User: The surface this binder covers is a strongly acidic patch. Two helices supply most of it, one with Glu21, Val24, Leu25 and His28, the other with Val95 to Asp97 and Ala100 to Glu108. Glu75, Ile98 and Asp99 sit in loops, and small greasy spots lie between the acids. The target is a YdhG-like domain-containing protein from Bacteroidota, and the binder is a nanobody, numbered sequentially along the chain.
Target sequence: MKPAEAYILSKPEPFKSVLLELQVLIAHTAPEAELLYKWNLPFYYLNGKMFCFLNFRKRFVDLSFVYGTDLNDPEGHLVAGEGRKRLRSLRYKGVEDIDAEVIIYFLEQLRKICRG
Starting nanobody, the first parent sequence: QVQLVESGGGSVQAGGSLRLSCAASGNIRKILLMGWFRQGPGKEREGVASIETILGRIYYTDSVKGRFTISQDNAKNTIYLQMNSLKPEDTAMYFCAGRDRSKGDYLDVSRFKYWGRGTQVTVSS

Predicted starting complex, target first:
């Protein structure tokens, strides 16, 4: 079992299910991205750039975008949290909070940034 | 924009089987939930089955559980409804539908945005 997958499977519900759904959505949207385990977290890399990562935060799961300040967010979905300067996150407490359309919207922008 | 085209309807004896197909075309990447709805004579349209296009989760109305199976072929942008053990009560116009959101109210007619023209299923005694 790969370490990133072990991280995801080790988390308590409902957060394990959130992480699994996010993993499927990222793989569907950016199949060329490589999932690695860095700094004790699942990180996705595209063309050698850190694309996004999954972070269990005890009471929620963050899908975090390394180039978060470069993303167009007209409806205000992204959170900075903890005074972070470049990172932006989508934050989930359960699978019912996952809006695949929103995730795909940001992942497609990130794919363009990381490809060129 | 989005076009949904049903096929596979017809007439069958009670206890028989039919397989419906719905091909999606146009700007389909926004379709995150697809499903089958039906409208019997003098009745309101009701949800039968739906499937999340990316995650593959499946939802059925109680009256068809164990008899109907929804599936998808993402390479062909097509969903199917395998209908087994058909009953006269299953007689209806069957519609393919789709929407832009994947979560919640999975069989609620009012939550679906794109609709096909329907295909007739008639089950005789």
């Amino acid at each position: 079992m790969k370490p990133a997958e072990a991280y995801i499977l080790s988390k308590p519900e409902p957060f394990k299910s959130v992480l699994l759904e996010l993993q499927v959505l990222i793989a569907h949207t950016a199949p060329e991205a490589e999932l690695l385990y860095k700094w004790n977290l699942p990180f996705y890399y595209l063309n050698g750039k850190m694309f996004c990562f999954l972070n269990f935060r005890k009471r929620f799961v963050d899908l975090s975008f390394v180039y978060g300040t470069d993303l167009n967010d007209p409806e205000g979905h992204l959170v900075a949290g903890e005074g972070r300067k470049r990172l932006r996150s989508l934050r989930y407490k359960g699978v019912e909070d996952i809006d695949a359309e929103v995730i795909i919207y940001f992942l497609e922008q990130l794919r363009k940034i990381c490809r060129g | 924009q989005v076009q949904l085209v049903e096929s596979g309807g017809g007439s069958v004896q009670a206890g028989g089987s039919l397989r419906l197909s719905c091909a999606a075309s146009g700007n389909i990447r926004k379709i995150l939930l697809m499903g089958w709805f039906r409208q019997g004579p003098g009745k309101e349209r009701e949800g039968v089955a739906s499937i999340e296009t990316i995650l593959g989760r499946i939802y059925y109305t109680d009256s068809v559980k164990g008899r109907f199976t929804i599936s998808q072929d993402n390479a062909k942008n097509t969903i199917y409804l395998q209908m087994n053990s058909l009953k006269p009560e299953d007689t209806a116009m069957y519609f393919c539908a789709g929407r832009d959101r994947s979560k919640g109210d999975y069989l609620d007619v009012s939550r679906f945005k794109y609709w096909g023209r329907g295909t007739q299923v008639t089950v005789s005694s």
How does the nanobody sit there?

Model: In the modelled complex, CDR1 Leu32 lies against target Ala100 and Glu101. In CDR2, Ile54 covers Leu25 and His28, Leu55 covers Glu21, Val24 and Leu25, and Arg57 forms a salt bridge with Glu21. CDR3 Arg101 pairs with Asp99. The structures and the binding outcomes alike are computer estimates; nobody has measured them.

User: Take a double variant, p.Leu32Val in CDR1 with p.Ser102Pro in CDR3. What happens?

Model: Leu32 rests on target Ala100 and Glu101, while Ser102 only grazes Ala100. The variant is predicted to bind worse, so the parent sequence stays as it is. Neither new residue is placed reliably against the target. Valine offers less greasy surface than leucine and proline lacks serine's hydroxyl, but the pair cannot show which substitution matters.

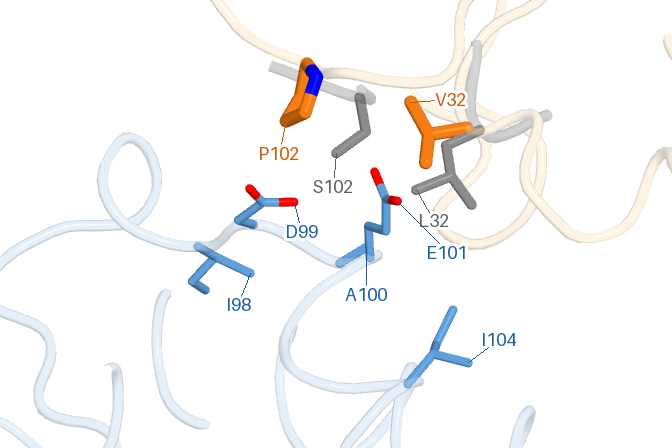
Close-up of p.Leu32Val and p.Ser102Pro laid onto the parent's pose, with old side chains gray, new ones orange and target residues Ile98, Asp99, Ala100, Glu101 and Ile104 blue. Here and below, any dashes link polar atoms that lie close in one sampled model; the text counts only contacts that most of the models share.

User: And p.Leu32Phe alone?

Model: The leucine being replaced touches Ala100 and Glu101 of the target. With phenylalanine, the nanobody is predicted to bind better, and Phe32 enters the parent sequence. The ring keeps both contacts and adds Ile104, so the likely benefit is a larger hydrophobic surface.

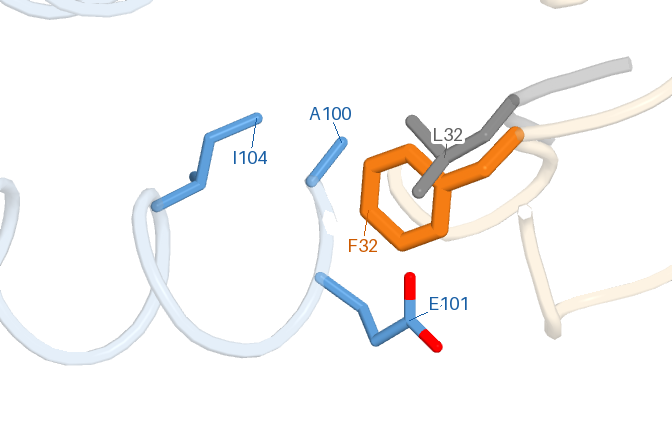
Close-up of p.Leu32Phe beside target residues Ala100, Glu101 and Ile104.

User: In CDR3, what does p.Arg101Asn do?

Model: In the current parent, Arg101 forms a salt bridge with target Glu101. The asparagine variant is predicted to bind far worse and is not carried forward. Asn101 has no dependable position at the interface. Asparagine is polar but uncharged, so the loss of a positive charge facing an acidic surface is a plausible cause.

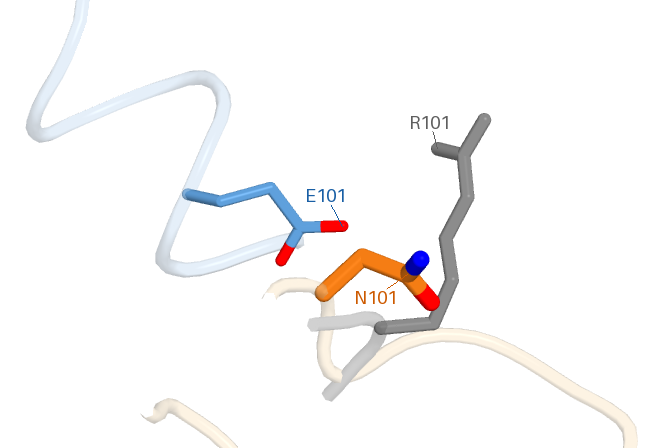
Close-up of p.Arg101Asn beside target residue Glu101.

User: Moving to CDR2, how about p.Ile54Val?

Model: Ile54 sits on Leu25 and His28 of the target's first helix. Its replacement is predicted to bind worse, and the parent keeps isoleucine. Val54 still meets the same two residues, so the contacts don't account for the drop; valine's smaller side chain may simply fill the spot less well.

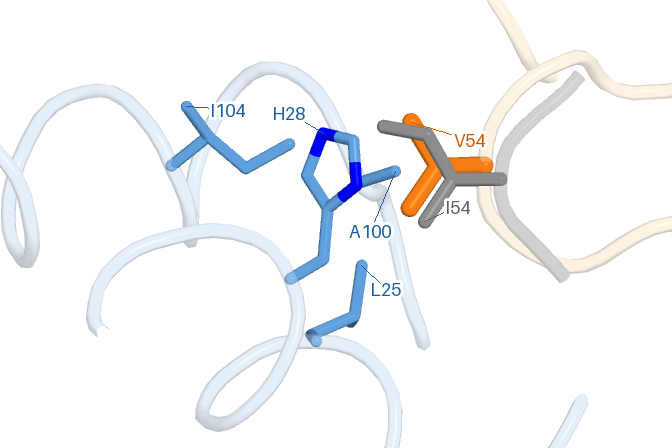
Close-up of p.Ile54Val near target residues Leu25, His28, Ala100 and Ile104.

User: Suppose p.Ile54Val is paired with p.Asp100Glu in CDR3.

Model: Ile54 has the contacts just described, and Asp100 makes only a marginal approach to target Glu101. This pair is also predicted to bind worse than the parent sequence, which remains unchanged. Val54 still covers Leu25 and His28, and Glu100 stays at the margin of Glu101. Since p.Ile54Val alone is unfavorable too, the result says little about residue 100.

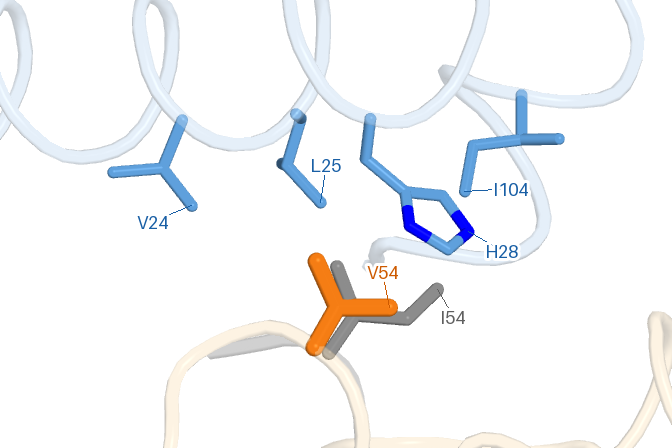
Close-up of p.Ile54Val, from the variant that also carries p.Asp100Glu, near target residues Val24, Leu25, His28 and Ile104.

User: What about a long, charged side chain at the neighboring CDR3 position, p.Ser102Arg?

Model: Ser102 is now well engaged: its side chain hydrogen-bonds to the backbone of target Ala100 and to Glu101, and its own backbone also bonds to Glu101. The arginine variant is predicted to bind far worse, so serine stays. Arg102 finds no trustworthy placement. Arginine's bulk probably suits this spot poorly, even though its charge is opposite to that of the nearby acids.

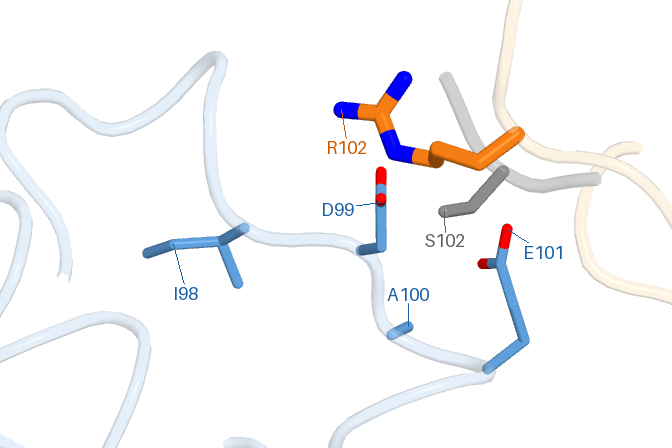
Close-up of p.Ser102Arg laid onto the parent's pose, near target residues Ile98, Asp99, Ala100 and Glu101.

User: Next, p.Phe32His together with p.Asp100Glu?

Model: Phe32 covers Ala100, Glu101 and Ile104 of the target, and Asp100 hardly reaches Glu101. Together, the substitutions are predicted to bind better, and both join the parent sequence. His32 gives up Ala100 and Ile104 but packs against Glu101 and hydrogen-bonds to it. Glu100 remains peripheral, while the binder's Lys103 gains a hydrogen bond to the backbone of Glu96. A polar aromatic ring may suit a site beside an acid, though the two changes are not separated here.

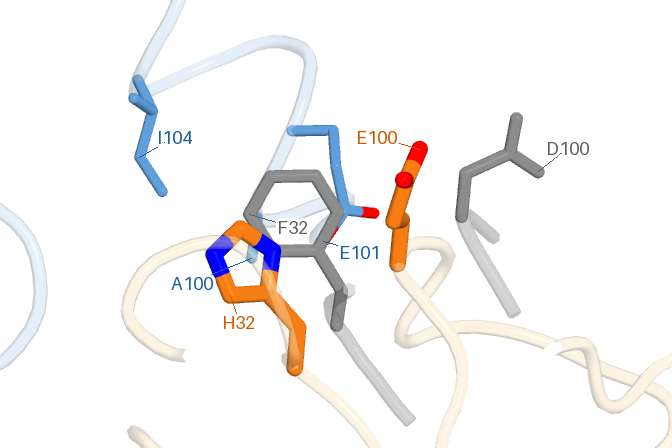
Close-up of p.Phe32His and p.Asp100Glu near target residues Ala100, Glu101 and Ile104.

User: Now p.Glu52Ile in CDR2?

Model: Glu52 has no steady contact with the target. Even so, the variant is predicted to bind better, and Ile52 is carried forward. Ile52 makes no steady contact either. Elsewhere, Tyr59 gains a hydrogen bond to Glu96, Ser102 bonds to the Ala100 backbone and Lys103 packs on Asp97, but the links from His32 and Arg101 to Glu101 disappear. That mixed picture doesn't settle the cause; removing a negative charge from a binder that faces an acidic surface could help.

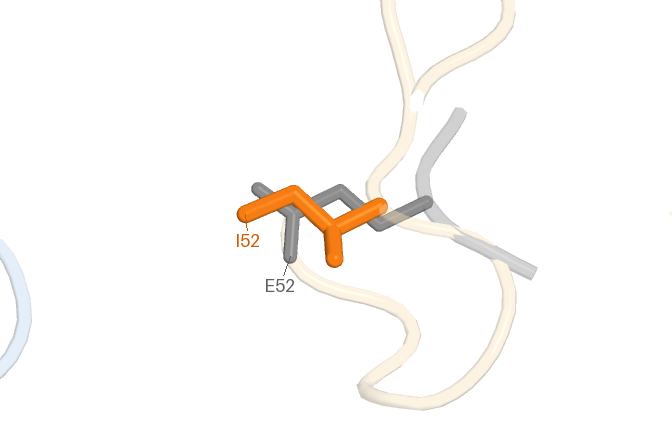
Close-up of p.Glu52Ile, with no target residue near enough to be drawn.

User: And p.Ile28Thr in CDR1?

Model: Ile28 has no lasting contact with the target. The substitution is predicted to bind about as well as the parent sequence, which keeps isoleucine. Thr28 also stays clear of the target, so a neutral result fits a position outside the interface.

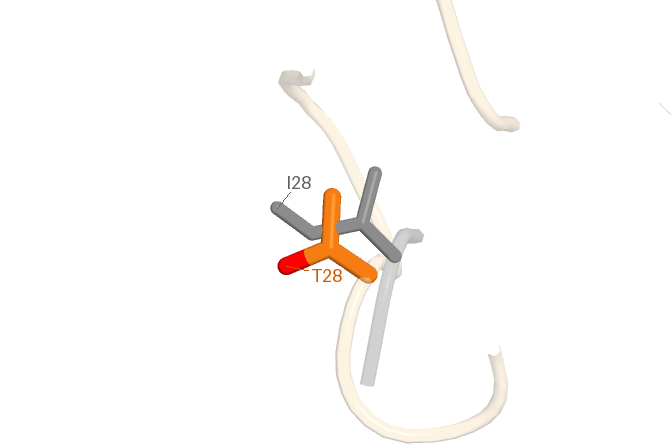
Close-up of p.Ile28Thr, with no target residue near enough to be drawn.

User: Back in CDR3, how does p.Ser102Asp fare?

Model: Ser102 hydrogen-bonds through its side chain to Glu101 and the Ala100 backbone, and through its own backbone to Glu101. Aspartate is predicted to bind far worse, leaving the parent unchanged. Asp102 still bonds to the backbones of Ala100 and Glu101 and packs on Ala100, but it brings a negative charge close to target Asp99. Lys103 also leaves Ile98, and Tyr106 no longer packs on Glu96. Repulsion between like charges is the likeliest problem.

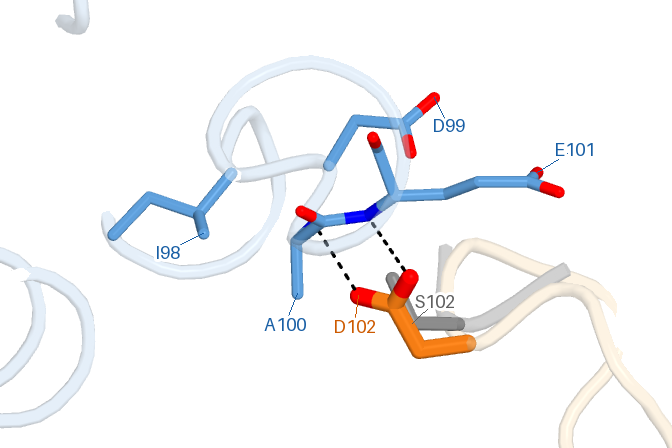
Close-up of p.Ser102Asp near target residues Ile98, Asp99, Ala100 and Glu101.

User: Does CDR2 tolerate a small polar residue, as in p.Ile54Ser?

Model: Ile54 covers target Leu25 and His28. The serine variant is predicted to bind worse and is set aside. Ser54 keeps His28 but loses Leu25, and the Lys103 contact with Ile98 and the Tyr106 packing on Glu96 go as well. Serine is smaller and more polar than isoleucine, which probably makes it a weaker partner for a greasy spot.

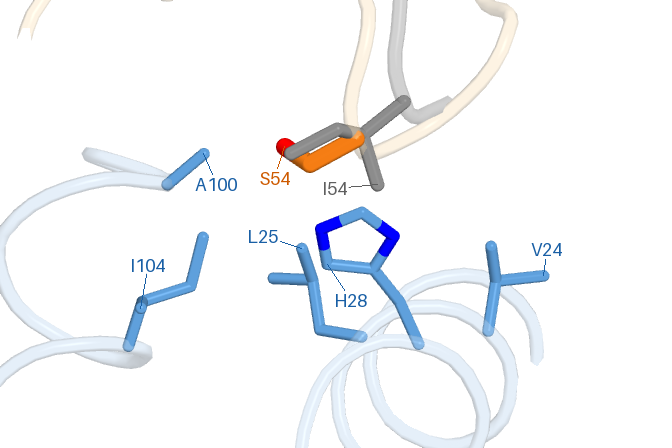
Close-up of p.Ile54Ser near target residues Val24, Leu25, His28, Ala100 and Ile104.

User: What of p.Leu55Gly in CDR2 combined with p.Tyr106Met in CDR3?

Model: Leu55 packs on Glu21, Val24 and Leu25, while Tyr106 packs on Glu96 and hydrogen-bonds to it. The double variant is predicted to bind far worse, and the parent sequence stands. Neither Gly55 nor Met106 is confidently positioned. Glycine has no side chain to cover the helix, and methionine lacks tyrosine's hydroxyl, but the blame can't be divided between them.

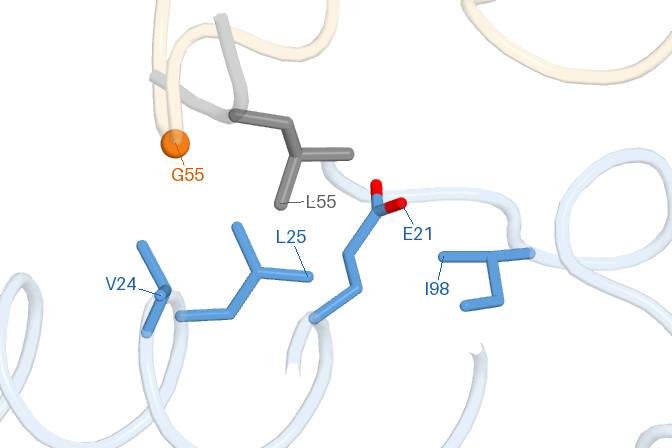
Close-up of p.Leu55Gly, from the variant that also carries p.Tyr106Met, near target residues Glu21, Val24, Leu25 and Ile98.

User: Then p.Arg57Phe, also in CDR2?

Model: Arg57 forms a salt bridge with target Glu21, and it both packs on Val95 and hydrogen-bonds to that residue's backbone. Phenylalanine is predicted to bind far worse, so arginine stays. Phe57 has only a faint contact with Glu21. Lys103 swings over to pair with Glu21, yet it abandons Asp97 and Asp99, and the bond from Tyr59 to Glu96 is lost. An uncharged ring probably can't replace arginine's charge beside this acid.

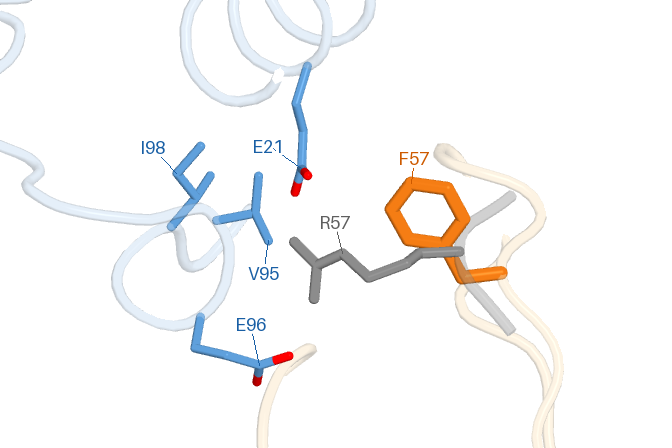
Close-up of p.Arg57Phe near target residues Glu21, Val95, Glu96 and Ile98.

User: How about p.Ser102Thr?

Model: Ser102 has the hydrogen bonds to Ala100 and Glu101 described earlier. With threonine, the variant is predicted to bind better, and Thr102 enters the parent sequence. Its side chain still bonds to the Ala100 backbone and now packs on Ala100, while its own backbone bonds to Asp99 instead of Glu101. Nearby, Arg101 gains a salt bridge with Glu75 and packs on Asp99 and Glu101, although Lys103 leaves Ile98. Threonine keeps the hydroxyl and adds a methyl group without adding charge, which may be why it suits the site.

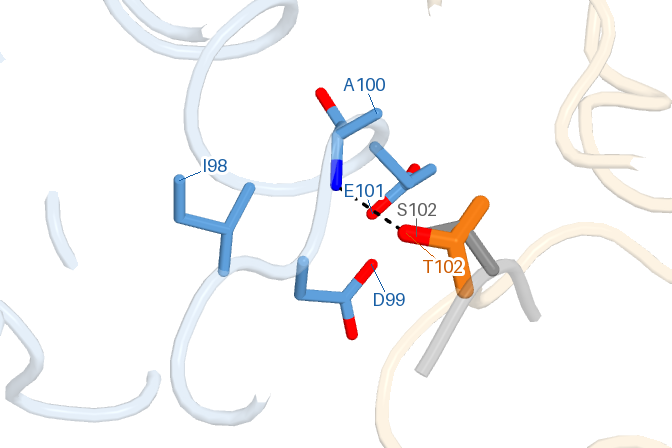
Close-up of p.Ser102Thr near target residues Ile98, Asp99, Ala100 and Glu101.

User: And p.Arg57Tyr, a ring with a hydroxyl?

Model: Arg57 still holds Glu21 and Val95 of the target as before. Tyrosine is predicted to bind far worse, and the parent retains arginine. Tyr57 packs on Glu21 and hydrogen-bonds to it, but the salt bridge and the Val95 contacts are gone, and the binder's Glu100 now sits close to target Glu101, like charge near like. As with phenylalanine, the missing positive charge is a reasonable explanation.

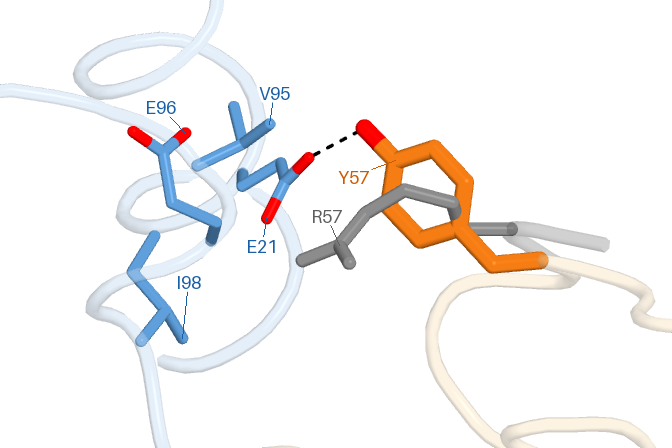
Close-up of p.Arg57Tyr near target residues Glu21, Val95, Glu96 and Ile98.

User: Which sequence comes out best overall?

Model: It is the parent sequence carrying p.Leu32His, p.Glu52Ile, p.Asp100Glu and p.Ser102Thr, which is predicted to bind far better than the starting nanobody.
Best sequence: QVQLVESGGGSVQAGGSLRLSCAASGNIRKIHLMGWFRQGPGKEREGVASIITILGRIYYTDSVKGRFTISQDNAKNTIYLQMNSLKPEDTAMYFCAGRERTKGDYLDVSRFKYWGRGTQVTVSS

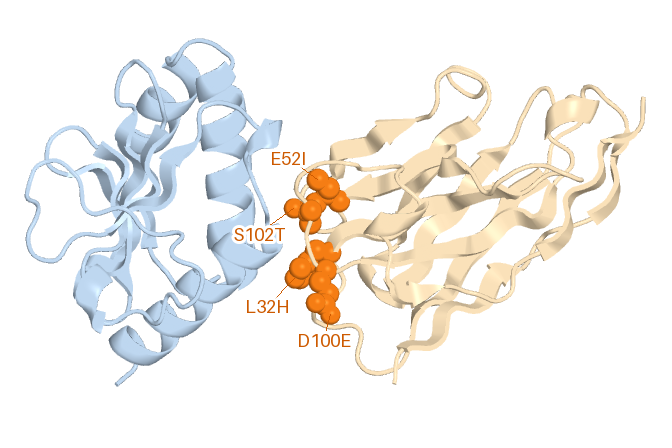
The whole final complex, with the target pale blue, the nanobody pale orange and the side chains that differ from the start shown as orange spheres.

User: So what does this target want from a binder?

Model: The predictions favor positive charge against the acids, with snug greasy contacts between them. Arg57 faces Glu21 and Arg101 faces Glu75, Asp99 and Glu101; every uncharged replacement tried at either position looks much worse. Position 54 favors isoleucine over valine or serine, against Leu25 and His28. Leu55 and Tyr106 seem worth keeping, though they are only tested together. Position 32 favors an aromatic residue near Glu101: phenylalanine improves on leucine by itself, while histidine's further gain comes alongside p.Asp100Glu. Position 102 favors a small, uncharged side chain with a hydroxyl, threonine above serine, and both arginine and aspartate fare badly. What to avoid is new negative charge near Asp99, loss of either arginine, and trimming of the greasy CDR2 contacts. The gain from p.Glu52Ile hints that removing an acid outside the direct contacts can help too, but its cause remains uncertain.